Designing a minibinder against ArsN2

How can a binder grip a patch that mixes greasy methionines with charged side chains and exposed backbone? It must cover the nonpolar parts without stranding polar groups that give up their water. That is the problem posed by this site on ArsN2, an arsenic resistance N-acetyltransferase from Sporomusaceae.

Target: MHPASPDDLSDIKSLLTGNGLPTDGIAEHLSNFLTADKNGVVGIIGLELSERDALLRSLAVSGDWRKRGLGSTLITQALEMARQMGAITAYLLTNTAEQFVTRWGFTPIDRNEIPANLLKNSALAASCPTSSTCMQKNL

Starting binder: SLEKLFEYIEKLYKSGTEEGFEKLKKILEILRKKLEYYRKQGEKGREKFRKYRKFQMRAYQIYLEFRYELEKRRN

Predicted structure:
Amino acid sequence: MHPASPDDLSDIKSLLTGNGLPTDGIAEHLSNFLTADKNGVVGIIGLELSERDALLRSLAVSGDWRKRGLGSTLITQALEMARQMGAITAYLLTNTAEQFVTRWGFTPIDRNEIPANLLKNSALAASCPTSSTCMQKNL
Amino acid sequence: SLEKLFEYIEKLYKSGTEEGFEKLKKILEILRKKLEYYRKQGEKGREKFRKYRKFQMRAYQIYLEFRYELEKRRN
Repeated sequence: MHPASPDDLSDIKSLLTGNGLPTDGIAEHLSNFLTADKNGVVGIIGLELSERDALLRSLAVSGDWRKRGLGSTLITQALEMARQMGAITAYLLTNTAEQFVTRWGFTPIDRNEIPANLLKNSALAASCPTSSTCMQKNL
Repeated sequence: SLEKLFEYIEKLYKSGTEEGFEKLKKILEILRKKLEYYRKQGEKGREKFRKYRKFQMRAYQIYLEFRYELEKRRN
């Protein structure tokens, strides 16, 4: 697991598009992403930070690597980073992974419970579908 | 200054040593405590918090790359 690199940008966009996720603003916010590499980028997760809150987003794993624990590794590393950066609460937006992330202590919340400054200041949050499930975890 | 601290962090990374990595971890720990101090000052500390947060983000990226490179060498 390492920070996203400009050299990986094409692979990152392909992975996100293949998972039905937006790619707008990725190049300007690479520092907010962690990637997993094998022969190319096989997994990615984004992390947006405020003073005390983190937003996990854009979790994508290559089909060949799904169900091999890569998603768990990405979430664990993002949560570790959030703690190290001083966050005390993590939020997550997901369409399909609600059951998966409950193992990490995430519980459903209403979208209006997510701090507005996390959503307002995230370049990628504006492209999130309104049908996404909102989740919270204390760190 | 933060610029000189960042130059030192880059030197630690370029060293590629376990000792340099441990020093980087200690620097990150100090930064986390400094950011908490400015956060607790509320409005008075907000500008310094933003400045140190940007620096902390850059330093943490180096930490992740350094950890990754060291893990690759242990194979």

Every structure and every effect on binding here is computed, and none is measured. The 75-residue binder lays its third helix across the site, with its second alongside. Each design mutates the template, the best design so far. Residues belong to the binder unless called the target's.

1. Q: Could Y68T weaken the interaction with the target? A: Yes, it likely does. Y68, late in helix 3, rests against the target's H2, and with threonine the binder has no reliable placement. The short side chain probably cannot replace the ring's reach.

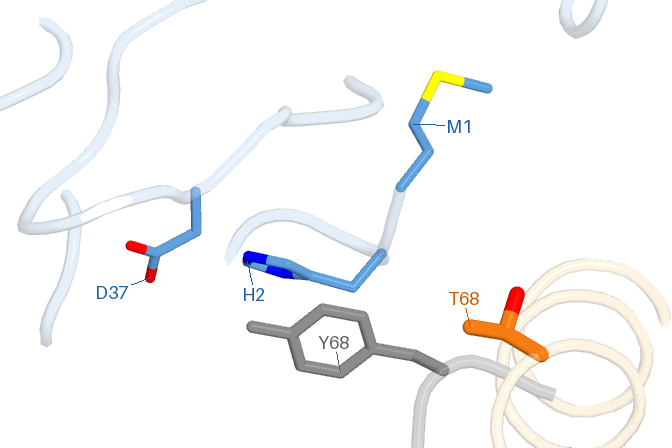
Y68T near the target's M1, H2 and D37, with the old side chain gray, the new one orange and target residues blue. These views use one predicted model apiece and draw its polar contacts as dashes; the discussion ignores those that don't recur across predictions.

2. Q: Does L64M/Y68L weaken or strengthen the binder's grip? A: It is predicted to weaken it. L64 and Y68 cover the target's P3 and H2, and the mutant's position becomes uncertain. Both replacements are nonpolar, so shape may matter here, though neither can be blamed individually.

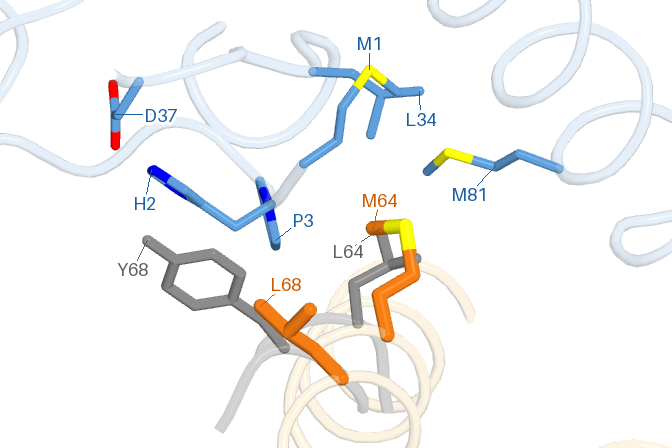
L64M/Y68L near the target's H2, P3, L34 and M81.

3. Q: True or false: M57Q changes binding very little. A: False; predicted binding improves greatly, and this becomes the template. M57, midway along helix 3, lies against the target's M81 and M85, while glutamine keeps only M85. Helix 2 now brings L35 onto the target's M85 and R32 onto its R83, despite their like charges, and Q61 loses a hydrogen bond to the target's S31 backbone. Perhaps glutamine lets the binder seat differently; the contacts do not fully explain so large a gain.

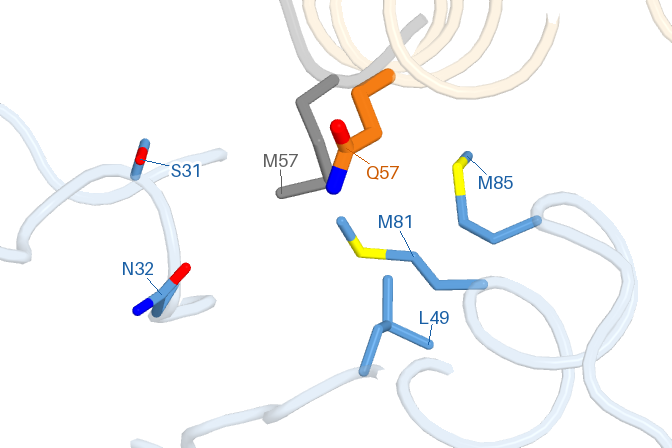
M57Q near the target's L49, M81 and M85.

4. Q: Could R46I/Y60F weaken the interaction? A: Yes, that is the prediction. Isoleucine still touches the target's E51 but cannot form R46's salt bridge. F60 keeps tyrosine's contacts with the target's M81, Q84 and M85 and adds its E80. Losing either the charge or the hydroxyl could be responsible.

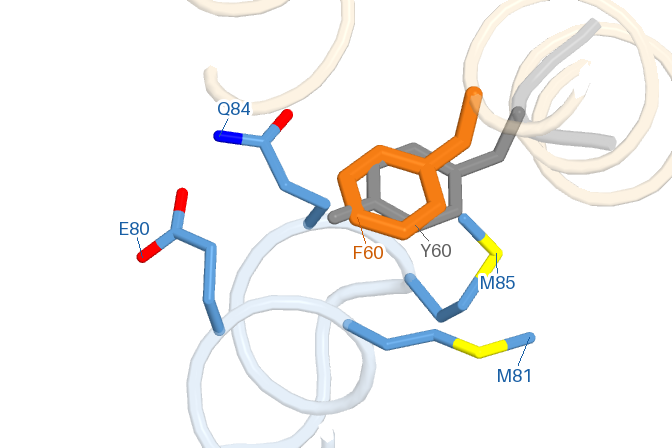
Y60F near the target's E80, M81, Q84 and M85.

5. Q: Does R32A/E65D loosen or tighten the grip? A: It is expected to loosen it sharply, leaving no dependable binding mode. R32 leans on the target's R83 and Q84, while E65 only grazes its H2 and P3. Alanine removes a like charge but also contact surface, and aspartate suits helices poorly, so either could be costly.

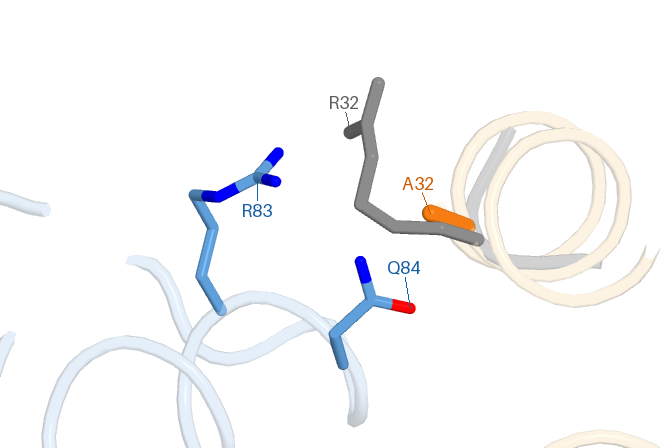
R32A, laid onto the template's pose, near the target's R83 and Q84.

6. Q: True or false: R53W makes little difference. A: False; modelled binding deteriorates badly. R53, in helix 3, hydrogen-bonds to the target's backbone at S50, E51 and M85. With tryptophan, no convincing complex emerges. A rigid ring probably crowds this spot and cannot satisfy the same backbone groups.

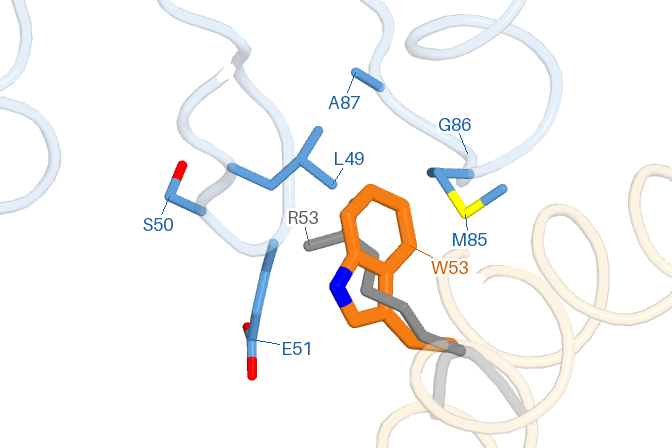
R53W, laid onto the template's pose, near the target's S50, E51 and M85.

7. Q: Could R32D/Q61F weaken the interaction? A: Yes, likely by a lot, and the binder's placement is in doubt. Aspartate might seem a good partner for the target's R83, but it is much shorter than arginine. Phenylalanine puts bulk where Q61 meets the target's P3. Their effects cannot be separated.

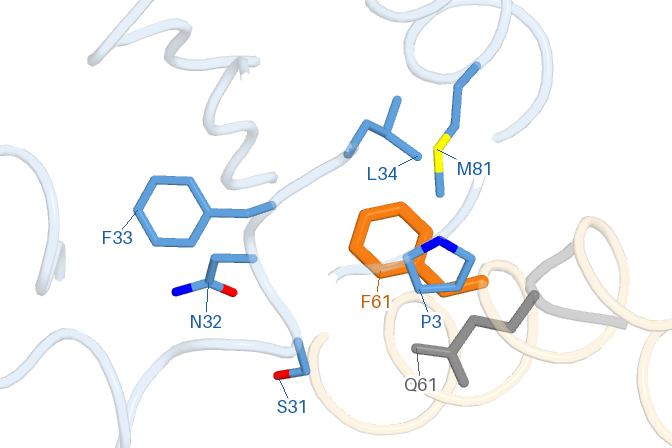
Q61F near the target's P3, S31 and L34.

8. Q: Which way does Q56L move the grip? A: Toward weaker predicted binding. Q56, in helix 3, hydrogen-bonds to both the backbone and side chain of the target's Q84 and rests on its M85. Leucine keeps only the M85 contact, and helix 2 loses contacts with the target's R83 and G86. The amide seems to supply what nonpolar contact alone cannot.

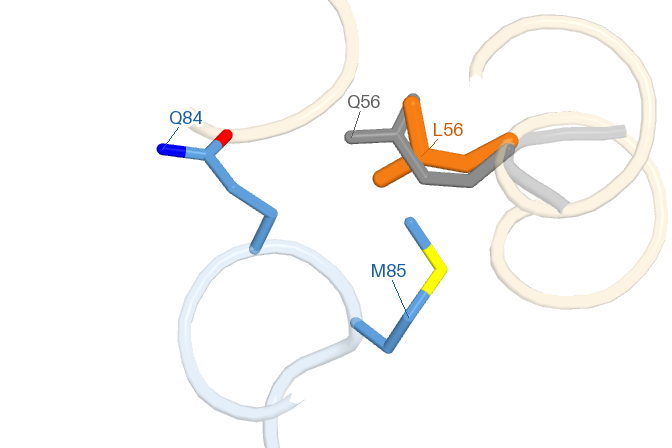
Q56L near the target's Q84 and M85.

9. Q: True or false: F49W leaves binding much as it is. A: False; computed binding declines. Either ring lies against the target's E51. R53 gains contact with the target's M85, but L35 leaves its G86 and R46 no longer presses against its E51. The larger ring may nudge its neighbours out of place.

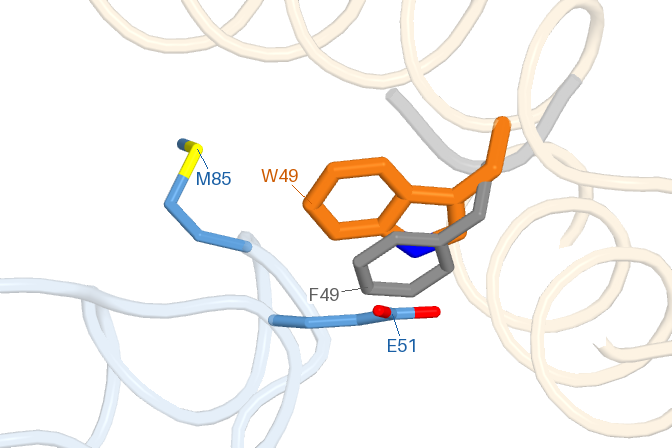
F49W near the target's E51 and M85.

10. Q: Could Q57G weaken the interaction? A: Yes, severely, by prediction. Glycine removes the side chain that touches the target's M85 and may destabilize the helix, and no trustworthy arrangement remains. Glutamine's advantage over methionine is therefore unlikely to be just a matter of making room.

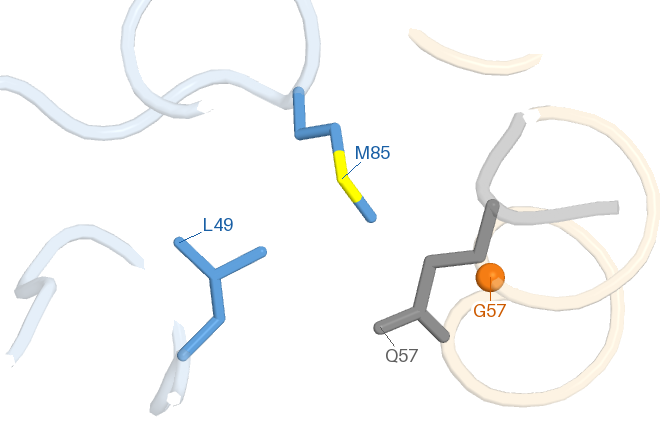
Q57G near the target's L49 and M85.

11. Q: Does Y60N weaken or strengthen the hold? A: It should weaken it greatly. Y60 spreads over M81, Q84 and M85 on a target helix, and with asparagine the docking is unresolved. A small amide presumably leaves those methionines uncovered.

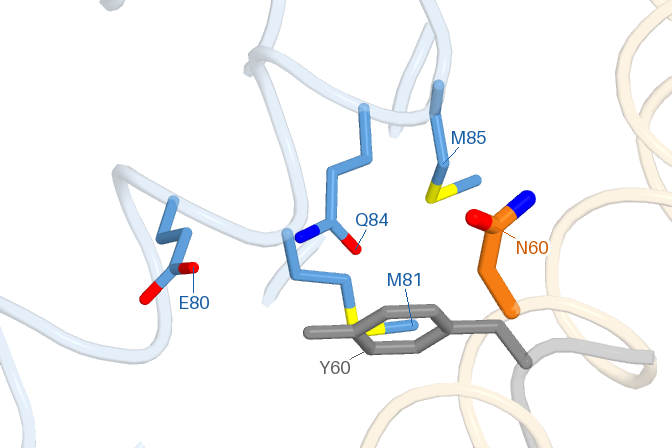
Y60N near the target's M81, Q84 and M85.

12. Q: True or false: Q61R changes binding very little. A: True, as modelled, and the template stays. Arginine keeps glutamine's contact with the target's P3, adds its S31 and hydrogen-bonds to that serine's backbone. A long polar side chain appears acceptable here, though extra contacts bring no clear gain.

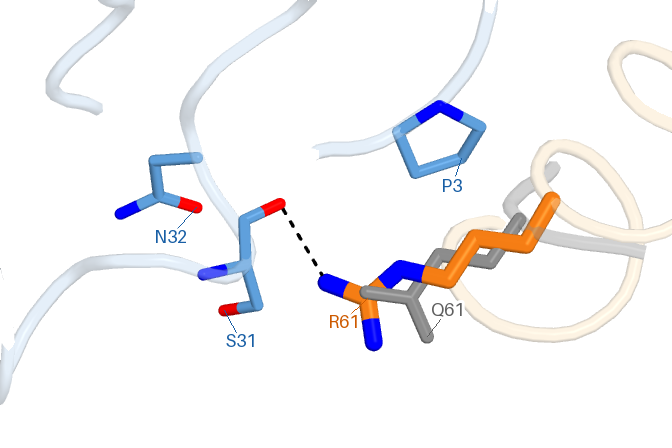
Q61R near the target's P3, S31 and N32.

13. Q: Could Y60F alone weaken the interaction? A: Yes, it likely does. The ring keeps the target's M81, Q84 and M85 and adds its E80, but L35, R39 and R46 stop nestling against the target's G86, I88 and E51, respectively. The hydroxyl has no identified bonding partner, so its value is unexplained. Its loss may account for some of the decline in design 4.

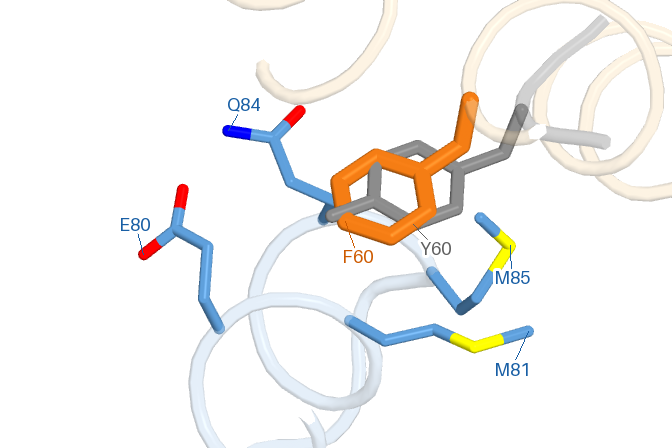
Y60F near the target's E80, M81, Q84 and M85.

14. Q: Does Q61D loosen or tighten the grip? A: The prediction is a much looser grip, with no settled orientation. Glutamine and arginine both reach the target's P3. Aspartate may be too short, and its negative charge unwelcome near backbone carbonyls.

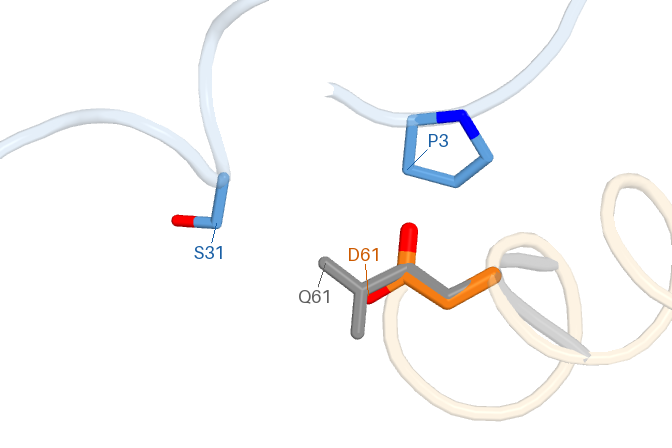
Q61D, laid onto the template's pose, near the target's P3 and S31.

15. Q: True or false: Q56R hardly affects binding. A: False; predicted binding falls steeply, and the complex becomes uncertain. Glutamine can both donate and accept hydrogen bonds at the target's Q84, whereas the longer arginine only donates. Together with Q56L, this suggests that the amide's particular fit matters.

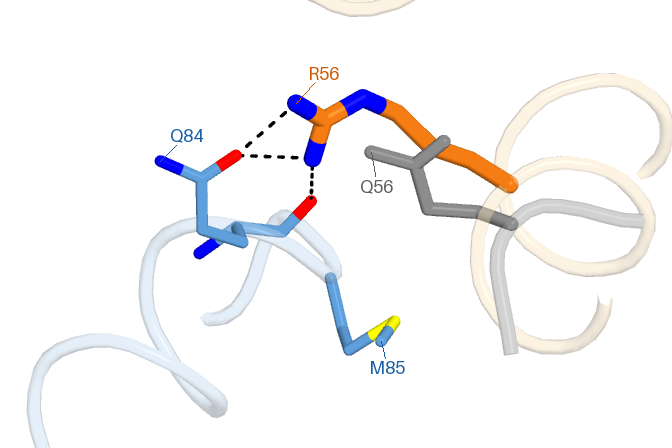
Q56R near the target's Q84 and M85.

16. Q: Could E29N/R50E weaken the interaction? A: Unlikely; it should stay similar, and the template is retained. E29, in helix 2, only skims the target's R83 and Q84, and asparagine makes no lasting contact. R50E gives up a salt bridge to the target's E51. That bridge may be dispensable, or offset by other shifts, such as R32 moving away from the target's like-charged R83.

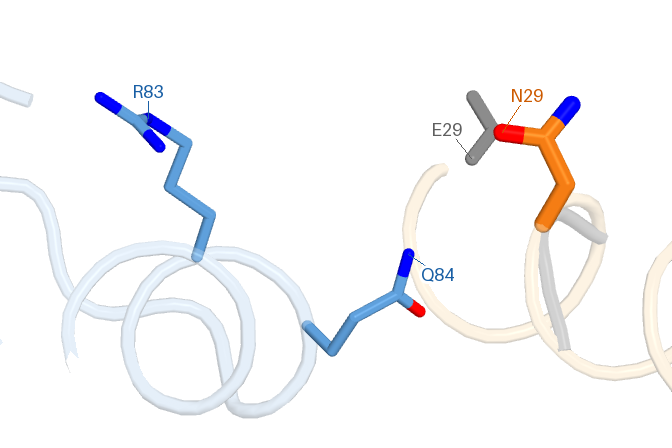
E29N near the target's R83 and Q84.

17. Q: Does R53Q/E65T weaken or strengthen the grip? A: It is predicted to strengthen it, and both mutations are kept. Q53 retains hydrogen bonds to the target's backbone at E51 and M85 but not S50, while T65 just brushes its P3. F49 now meets the target's G86, Q57 reaches its L49, and Q61 regains the bond to its S31, although R32 slips off its R83. A compact amide may let the helix settle better, but neither mutation is tested alone.

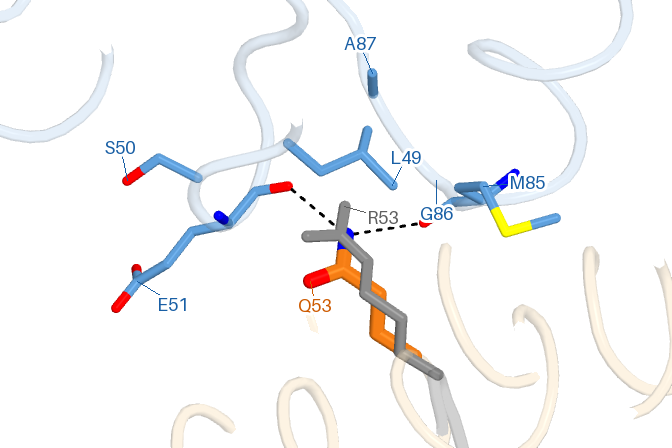
R53Q near the target's S50, E51, M85 and G86.

The best design is design 17, carrying R53Q/M57Q/E65T. Its interface is modelled with confidence, and its predicted binding is far better than the starting binder's.

Final binder: SLEKLFEYIEKLYKSGTEEGFEKLKKILEILRKKLEYYRKQGEKGREKFRKYQKFQQRAYQIYLTFRYELEKRRN

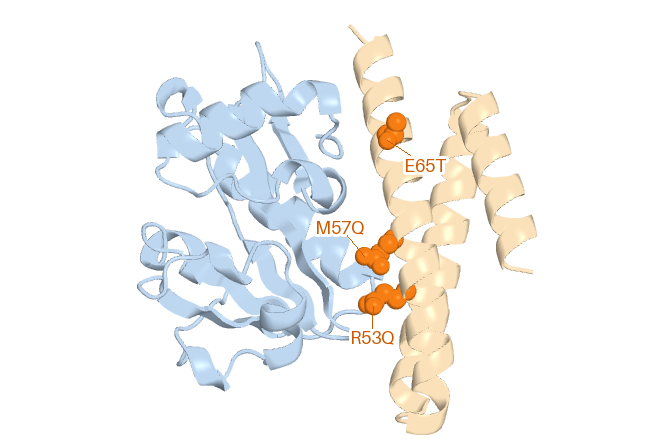
The final complex, with the target pale blue, the binder pale orange and the side chains that differ from the start as orange spheres.

So what does this target want? The predictions favor a helix that surrounds the target's M85 with glutamines and a tyrosine: Q56 bonding to the target's Q84, Q57 against its L49 and M85, and Y60 across its M81, Q84 and M85. Position 53 appears to need a flexible hydrogen-bond donor for the target's backbone, with glutamine favored in the company of T65.

At one end, the predictions favor phenylalanine over tryptophan at 49, beside the target's E51; the best design also keeps R46's salt bridge there. At the other, they favor glutamine or arginine at 61 and a ring at 68 against the target's H2, with L64 retained over its P3.

They argue against tryptophan at 53, leucine or arginine at 56, glycine at 57, asparagine or phenylalanine at 60, aspartate at 61 and threonine at 68. At this site, well-placed polar groups seem to count for more than added greasiness.